Designing a nanobody against a DUF2958 domain-containing protein

The starting design is a nanobody of 114 residues, modelled in complex with a DUF2958 domain-containing protein. Every structure and every effect described here comes from a computer prediction of the interface, not from measurement.

Target sequence: MTLFFEDEYDQLLENGRNFNEASDDKPVVKLFMTNTNCCWLISEINPEYPEIAFGLCDLGMGFPELGFVDLNELRQARGFFRVLCRDENFEGAYPISVYAEAARNAQRIVTDEASLKEAAIKLKIS

Starting nanobody: QVQLQESGGGLVQAGGSLRLSCAASGSISNANYVGWYRQAPGKQREFVAISDVRATNYAGSVKGRFTISRDNAKNTVYLQMNSLEPEDTAVYYCNVQDDSGSYWGQGTQVTVSA

Numbering runs sequentially along each chain and follows no antibody scheme. Residues of the target are marked as such, and all others belong to the nanobody.

The nanobody sits with CDR2 against the target's strands. I50, D52, A55 and N57 gather around target F68, while R54 lies against target F19 and F54 and forms a salt bridge with target E44. In CDR1, N32 and Y33 meet target F19, and Y33 also reaches target F68 and E44. In CDR3, Q97 and S102 rest on target E48, in a loop. The framework takes part too: Y37 and R45 meet target Y49, F47 covers target I52 and D70, and the backbone of G60 hydrogen-bonds to target E73.

Each design below is made from, and compared with, the best so far, called the incumbent.

1. Relative to the starting design, is the S102→G variant a tighter or a looser binder? Much tighter, the prediction says, and it becomes the incumbent. The CDR3 serine lay against target E48, whereas glycine hardly reaches it. Elsewhere, the backbone of framework F47 gains a hydrogen bond to target Y49. Giving up a contact can evidently help, perhaps because a residue with no side chain and a more flexible backbone lets the surrounding surfaces settle together.

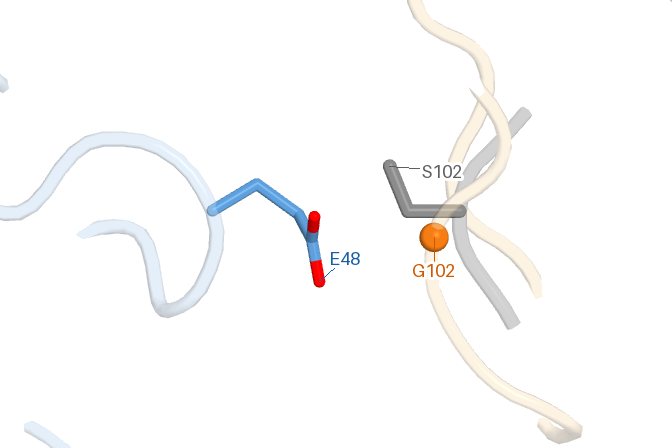
S102→G beside target E48, with the old side chain in gray, the new residue in orange and the target in blue. Here and below, any dashes link polar atoms that lie close in one sampled model; the text follows the consensus of the predictions, so the two can differ.

2. Is binding gained or reduced with N57→L? It is predicted to be gained, and L57 is carried forward. In CDR2, the asparagine touched target F68 and hydrogen-bonded to its backbone. Leucine gives up that bond, keeps the contact with F68 and extends to target V69. These strand residues are both nonpolar, so covering them with a hydrocarbon side chain is plausibly worth more than the lost hydrogen bond.

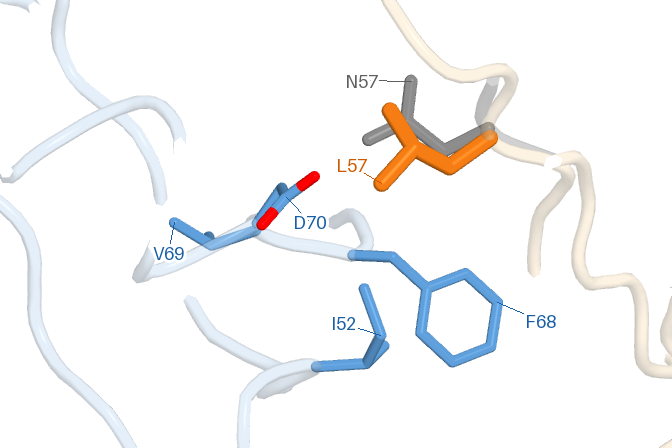
N57→L near target I52, F68, V69 and D70.

3. Should we expect R54→V to boost binding? No, a large decline is predicted, and the incumbent stays. This CDR2 arginine does two jobs: it lies against target F19 and F54, and its positive tip pairs with target E44. The valine variant cannot be placed on the target with confidence, so there are no new contacts to read. A short, uncharged side chain would presumably fail at both jobs.

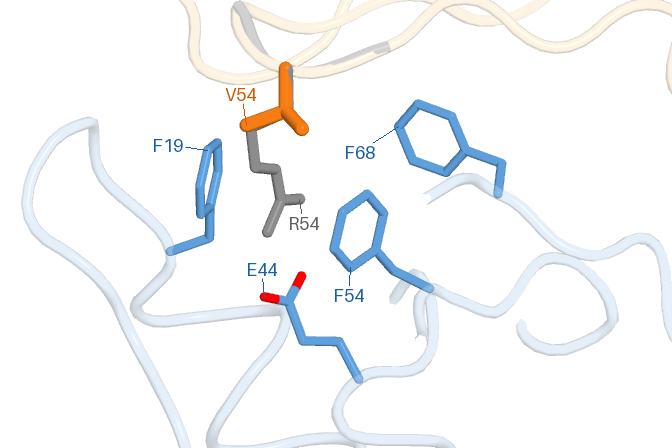
R54→V laid onto the earlier design's pose, with target F19, E44, F54 and F68.

4. What consequence does R54→F have for binding? Predicted binding becomes far weaker, again with no trustworthy model of the complex, so R54 is kept. A phenyl ring might seem a natural partner for target F19 and F54, but it has no charge to offer target E44. Since a small and a large nonpolar residue both fare badly, the likely requirement is arginine's combination of flexible reach and positive charge.

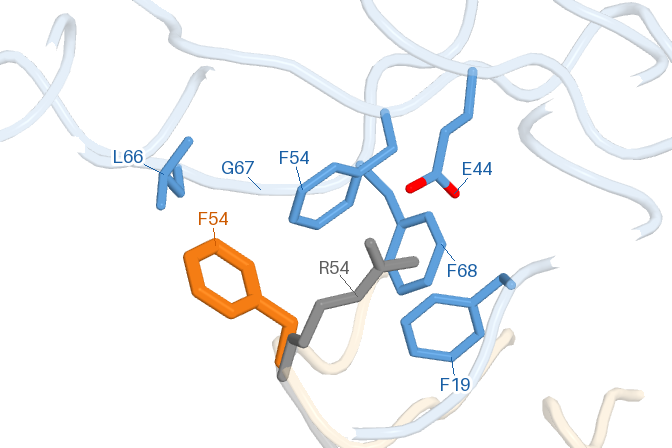
R54→F laid onto the earlier design's pose, with target F19, E44, F54, L66, G67 and F68.

5. Would I50→F compromise the nanobody's hold on the target? Yes, severely by prediction, and the incumbent is unchanged. In the incumbent, this CDR2 isoleucine nestles against target I52 and F68. With phenylalanine, no reliable binding arrangement emerges. Both side chains are hydrophobic, which points to shape as the trouble: a broad, rigid ring may not fit the space that the branched chain fills.

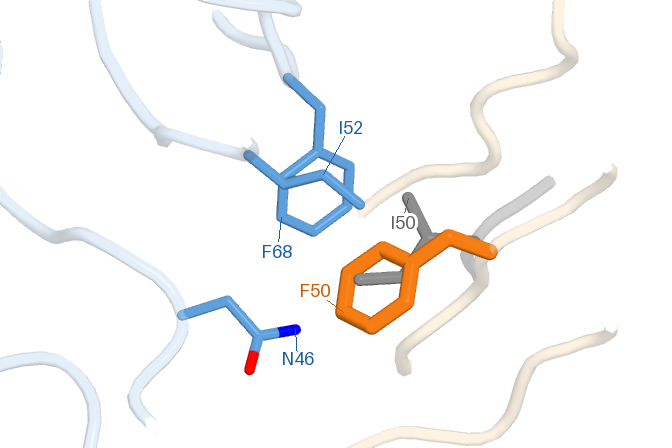
I50→F among target N46, I52 and F68.

6. What would you predict for target engagement with R54→L + L57→W? Probably much weaker engagement, so neither mutation is adopted. The pair removes the arginine's salt bridge to target E44 and puts a bulky ring where leucine met target F68 and V69. The model finds no convincing way to seat this variant. Losing R54 could account for that alone, judging by the earlier replacements, so we learn little about tryptophan at position 57.

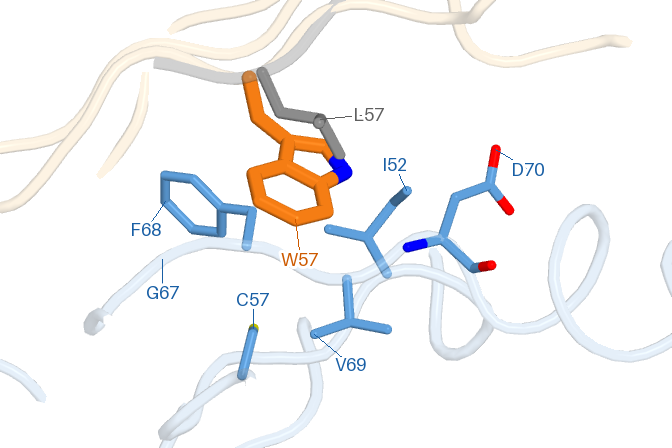
L57→W laid onto the earlier design's pose, with target I52, C57, G67, F68, V69 and D70.

7. Is the G102→N variant a tighter or a looser binder than the incumbent? Far looser in the prediction, and glycine stays. Locally the change looks attractive, since asparagine touches and hydrogen-bonds to target E48, which glycine only grazed. Framework W104 also picks up target Y49. But Y33 loses its contacts with target F19 and F68 and switches its hydrogen bond from target E44 to N46. Both serine and asparagine do worse than glycine, suggesting that a side chain here disturbs the fit of the wider interface.

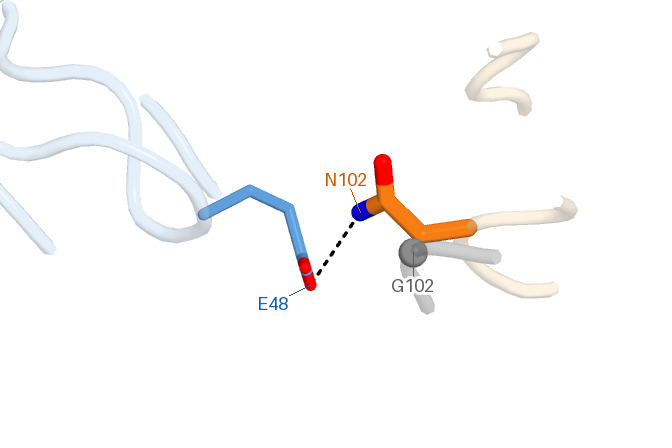
G102→N beside target E48.

8. Is binding gained or reduced with Y33→F? The computed result is a reduction, so the incumbent stands. Removing the hydroxyl from this CDR1 tyrosine ends its hydrogen bond to target E44. The ring keeps target F68 but trades target F19 for N46. N32 also lets go of target F19, and L57 of target V69, although Q97 gains contacts with target N46 and E48. One reading is that a ring at this position sits well only when its hydroxyl anchors it.

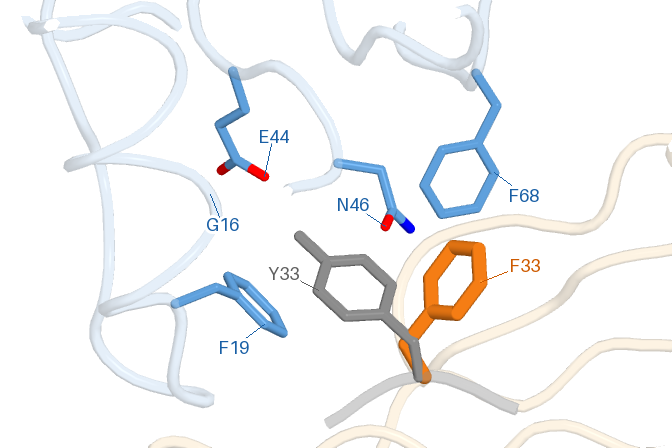
Y33→F with target G16, F19, E44, N46 and F68.

9. Should we expect Y33→I + Q97→R to boost binding? Yes, a boost is predicted, and this design becomes the incumbent. Isoleucine retains only the tyrosine's contact with target F19, and N32 loses its hold on that residue. In CDR3, Q97 had been resting on target P47. Arginine keeps that contact, lies along target R17 and E48, hydrogen-bonds to the backbone of R17 and forms a salt bridge with E48. N95 also comes against target E48. The hydrogen bond from position 33 to target E44 is thus dispensable, but this design alone cannot say which mutation brings the gain.

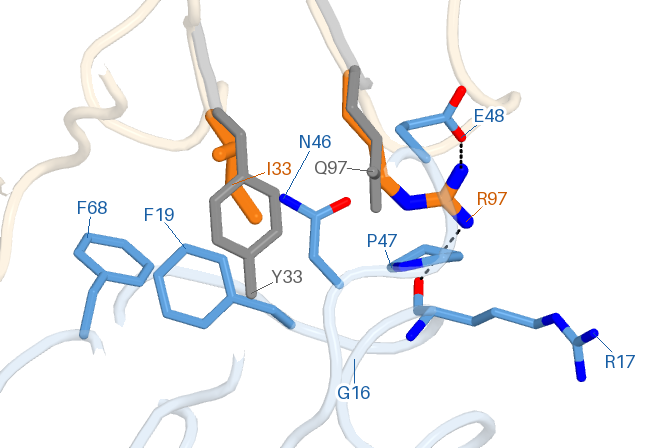
Y33→I + Q97→R with target G16, R17, F19, N46, P47, E48 and F68.

10. What consequence does T56→I + N95→L have for binding? Binding is modelled as much weaker, and both mutations are dropped. Position 56 in CDR2 only skims target F68 with either side chain, and position 95 in CDR3 touches target E48 with either. However, the nanobody shifts on the target, R97 leaves target P47, and W104 loses a hydrogen bond to target E48. Leucine may be a poor neighbour for a charged carboxylate, though a role for I56 cannot be excluded.

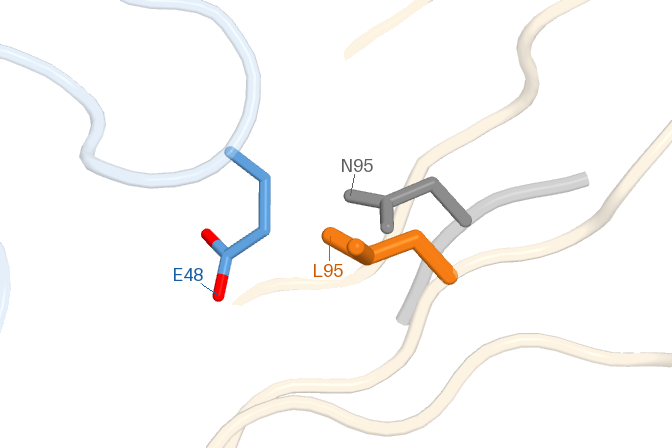
N95→L beside target E48.

11. Would R97→Q compromise the hold on the target? Unlikely: the predicted hold stays about the same, and the incumbent keeps R97. Glutamine gives up the salt bridge to target E48 and the contacts with target R17 and P47, but it still touches E48 and hydrogen-bonds to target N46. F47 gains a backbone hydrogen bond to target Y49, while W104 loses some contact with target E48. This reversal also isolates Y33→I, which now looks like the main source of the gain in design 9. A compact hydrophobic side chain may fit against target F19 more comfortably than either ring.

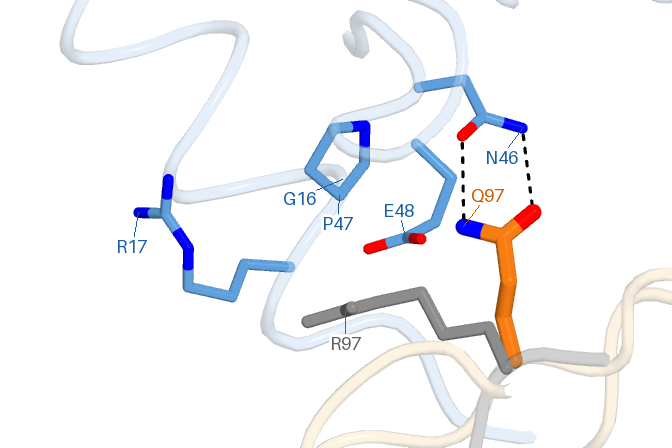
R97→Q with target G16, R17, N46, P47 and E48.

12. How would target engagement respond to N95→R + Y103→A? It would probably weaken greatly, so the incumbent remains. Both positions are in CDR3, where N95 lay against target E48 and Y103 only brushed it. The variant has no dependable modelled position, so contacts cannot explain the result. Arginine might crowd the site despite its complementary charge, or the tyrosine might be needed to support the loop.

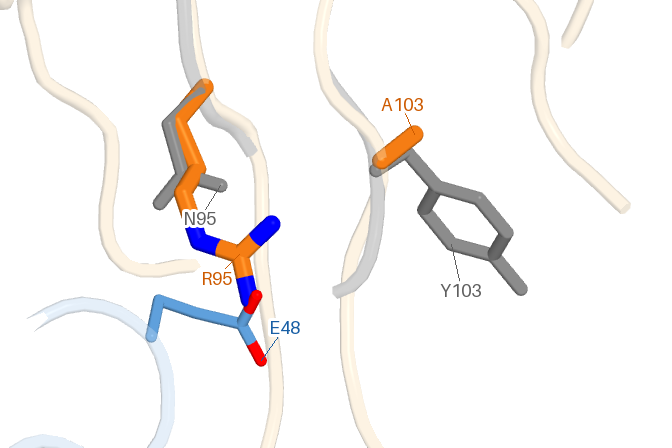
N95→R + Y103→A laid onto the earlier design's pose, beside target E48.

13. Does D99→N make a tighter or a looser binder? Neither; predicted affinity roughly matches the incumbent's, and the mutation is not kept. The CDR3 aspartate had no consistent contact with the target, whereas asparagine touches target N18, in a helix. Removing the negative charge and adding this contact apparently counts for little.

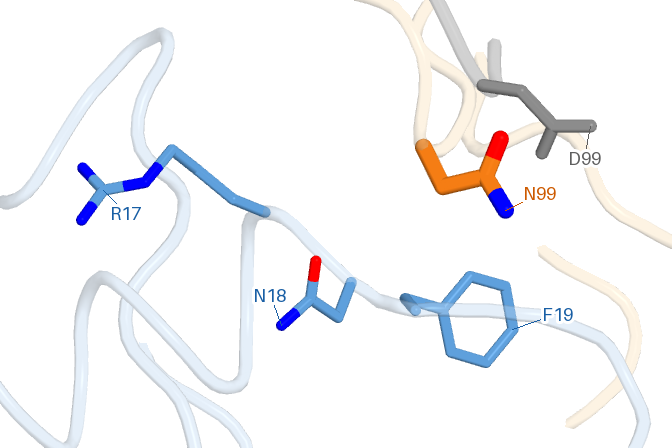
D99→N near target R17, N18 and F19.

14. Is binding gained or reduced with S51→W + L57→V? It is predicted to be reduced, and the incumbent is retained. In CDR2, S51 was at the fringe of target F68, and the much larger tryptophan finds no lasting partner on the target. Valine keeps target F68 but loses V69. N32 gains contacts with target F19 and N20, while N95 leaves target E48 and R97 loses its bond to the backbone of target R17. Valine's shorter reach fits the lesson of design 2, but either mutation could be responsible.

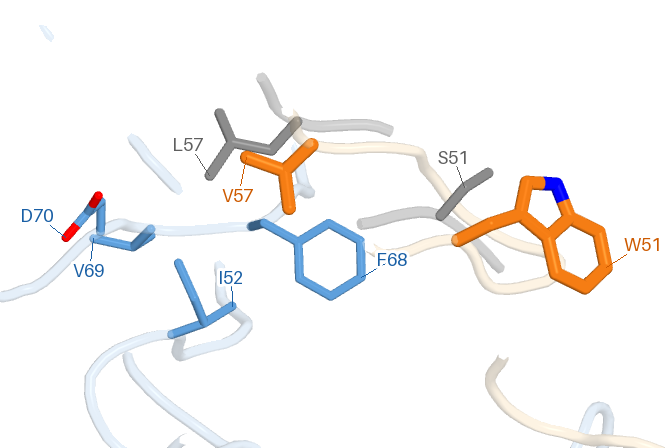
S51→W + L57→V with target I52, F68, V69 and D70.

15. Should we expect A31→N + D99→S to boost binding? Yes, the prediction is a boost, and this design takes over as the incumbent. In CDR1, alanine scarcely met target F19 and E21, whereas asparagine lies against target N20 and hydrogen-bonds to the backbone of target E21. N30 and V53 now also touch E21, N30 with a hydrogen bond. S99 reaches target N18, where aspartate had no stable contact. Because N99 made that same contact without benefit, the polar network around N31 is the likelier cause, although neither mutation is tested alone.

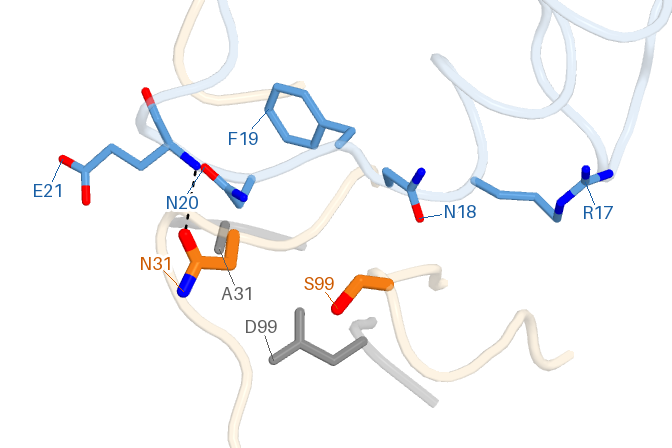
A31→N + D99→S with target R17, N18, F19, N20 and E21.

16. What consequence does N30→Y + V53→I have for binding? Predicted binding becomes weaker, and the incumbent holds. N30 in CDR1 and V53 in CDR2 both contacted target E21, with N30 supplying a hydrogen bond. Their larger replacements make only glancing contact with target F19 and E21, and the bond is gone. Extra bulk seems not to suit this polar loop, though the two mutations' shares are unknown.

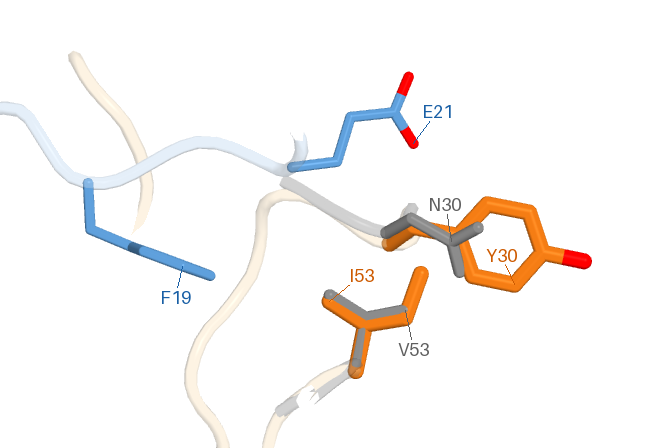
N30→Y + V53→I near target F19 and E21.

The best design overall is design 15, which carries A31→N + Y33→I + N57→L + Q97→R + D99→S + S102→G. It is predicted to bind far better than the starting design, and its interface is modelled with confidence.

Final nanobody: QVQLQESGGGLVQAGGSLRLSCAASGSISNNNIVGWYRQAPGKQREFVAISDVRATLYAGSVKGRFTISRDNAKNTVYLQMNSLEPEDTAVYYCNVRDSSGGYWGQGTQVTVSA

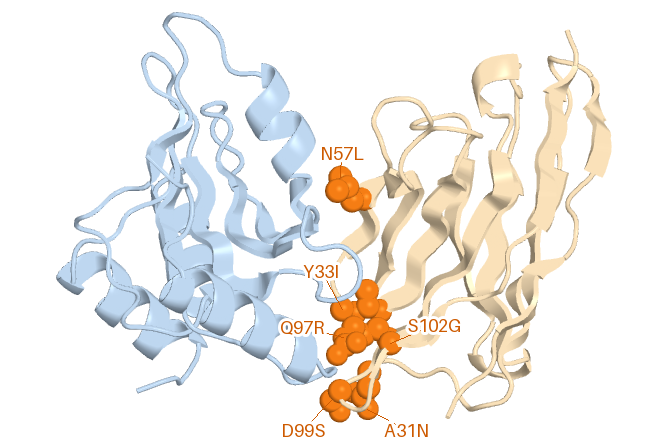
The whole final complex, with the target in pale blue, the nanobody in pale orange and the side chains that differ from the start as orange spheres.

What, then, does this target want from a binder? On the nonpolar surface formed by target F19, I52, F68 and V69, the predictions favor aliphatic side chains of moderate size: I33, I50 and L57. They strongly favor arginine at 54, which spans target F19 and F54 and pairs with target E44. Framework Y37 and F47 cover target Y49 in the final model, although neither is varied here.

The target's loops appear to prefer polar partners. N30 and N31 supply hydrogen bonds at target E21, while N95, W104 and either arginine or glutamine at 97 meet target E48. Position 102 does best as glycine. The predictions argue against a nonpolar residue at 54, phenylalanine at 33 or 50, and a side chain at 102, even one that adds a hydrogen bond. More tentatively, since these mutations come only in pairs, they discourage replacing N95 or adding bulk at 30, 51 and 53.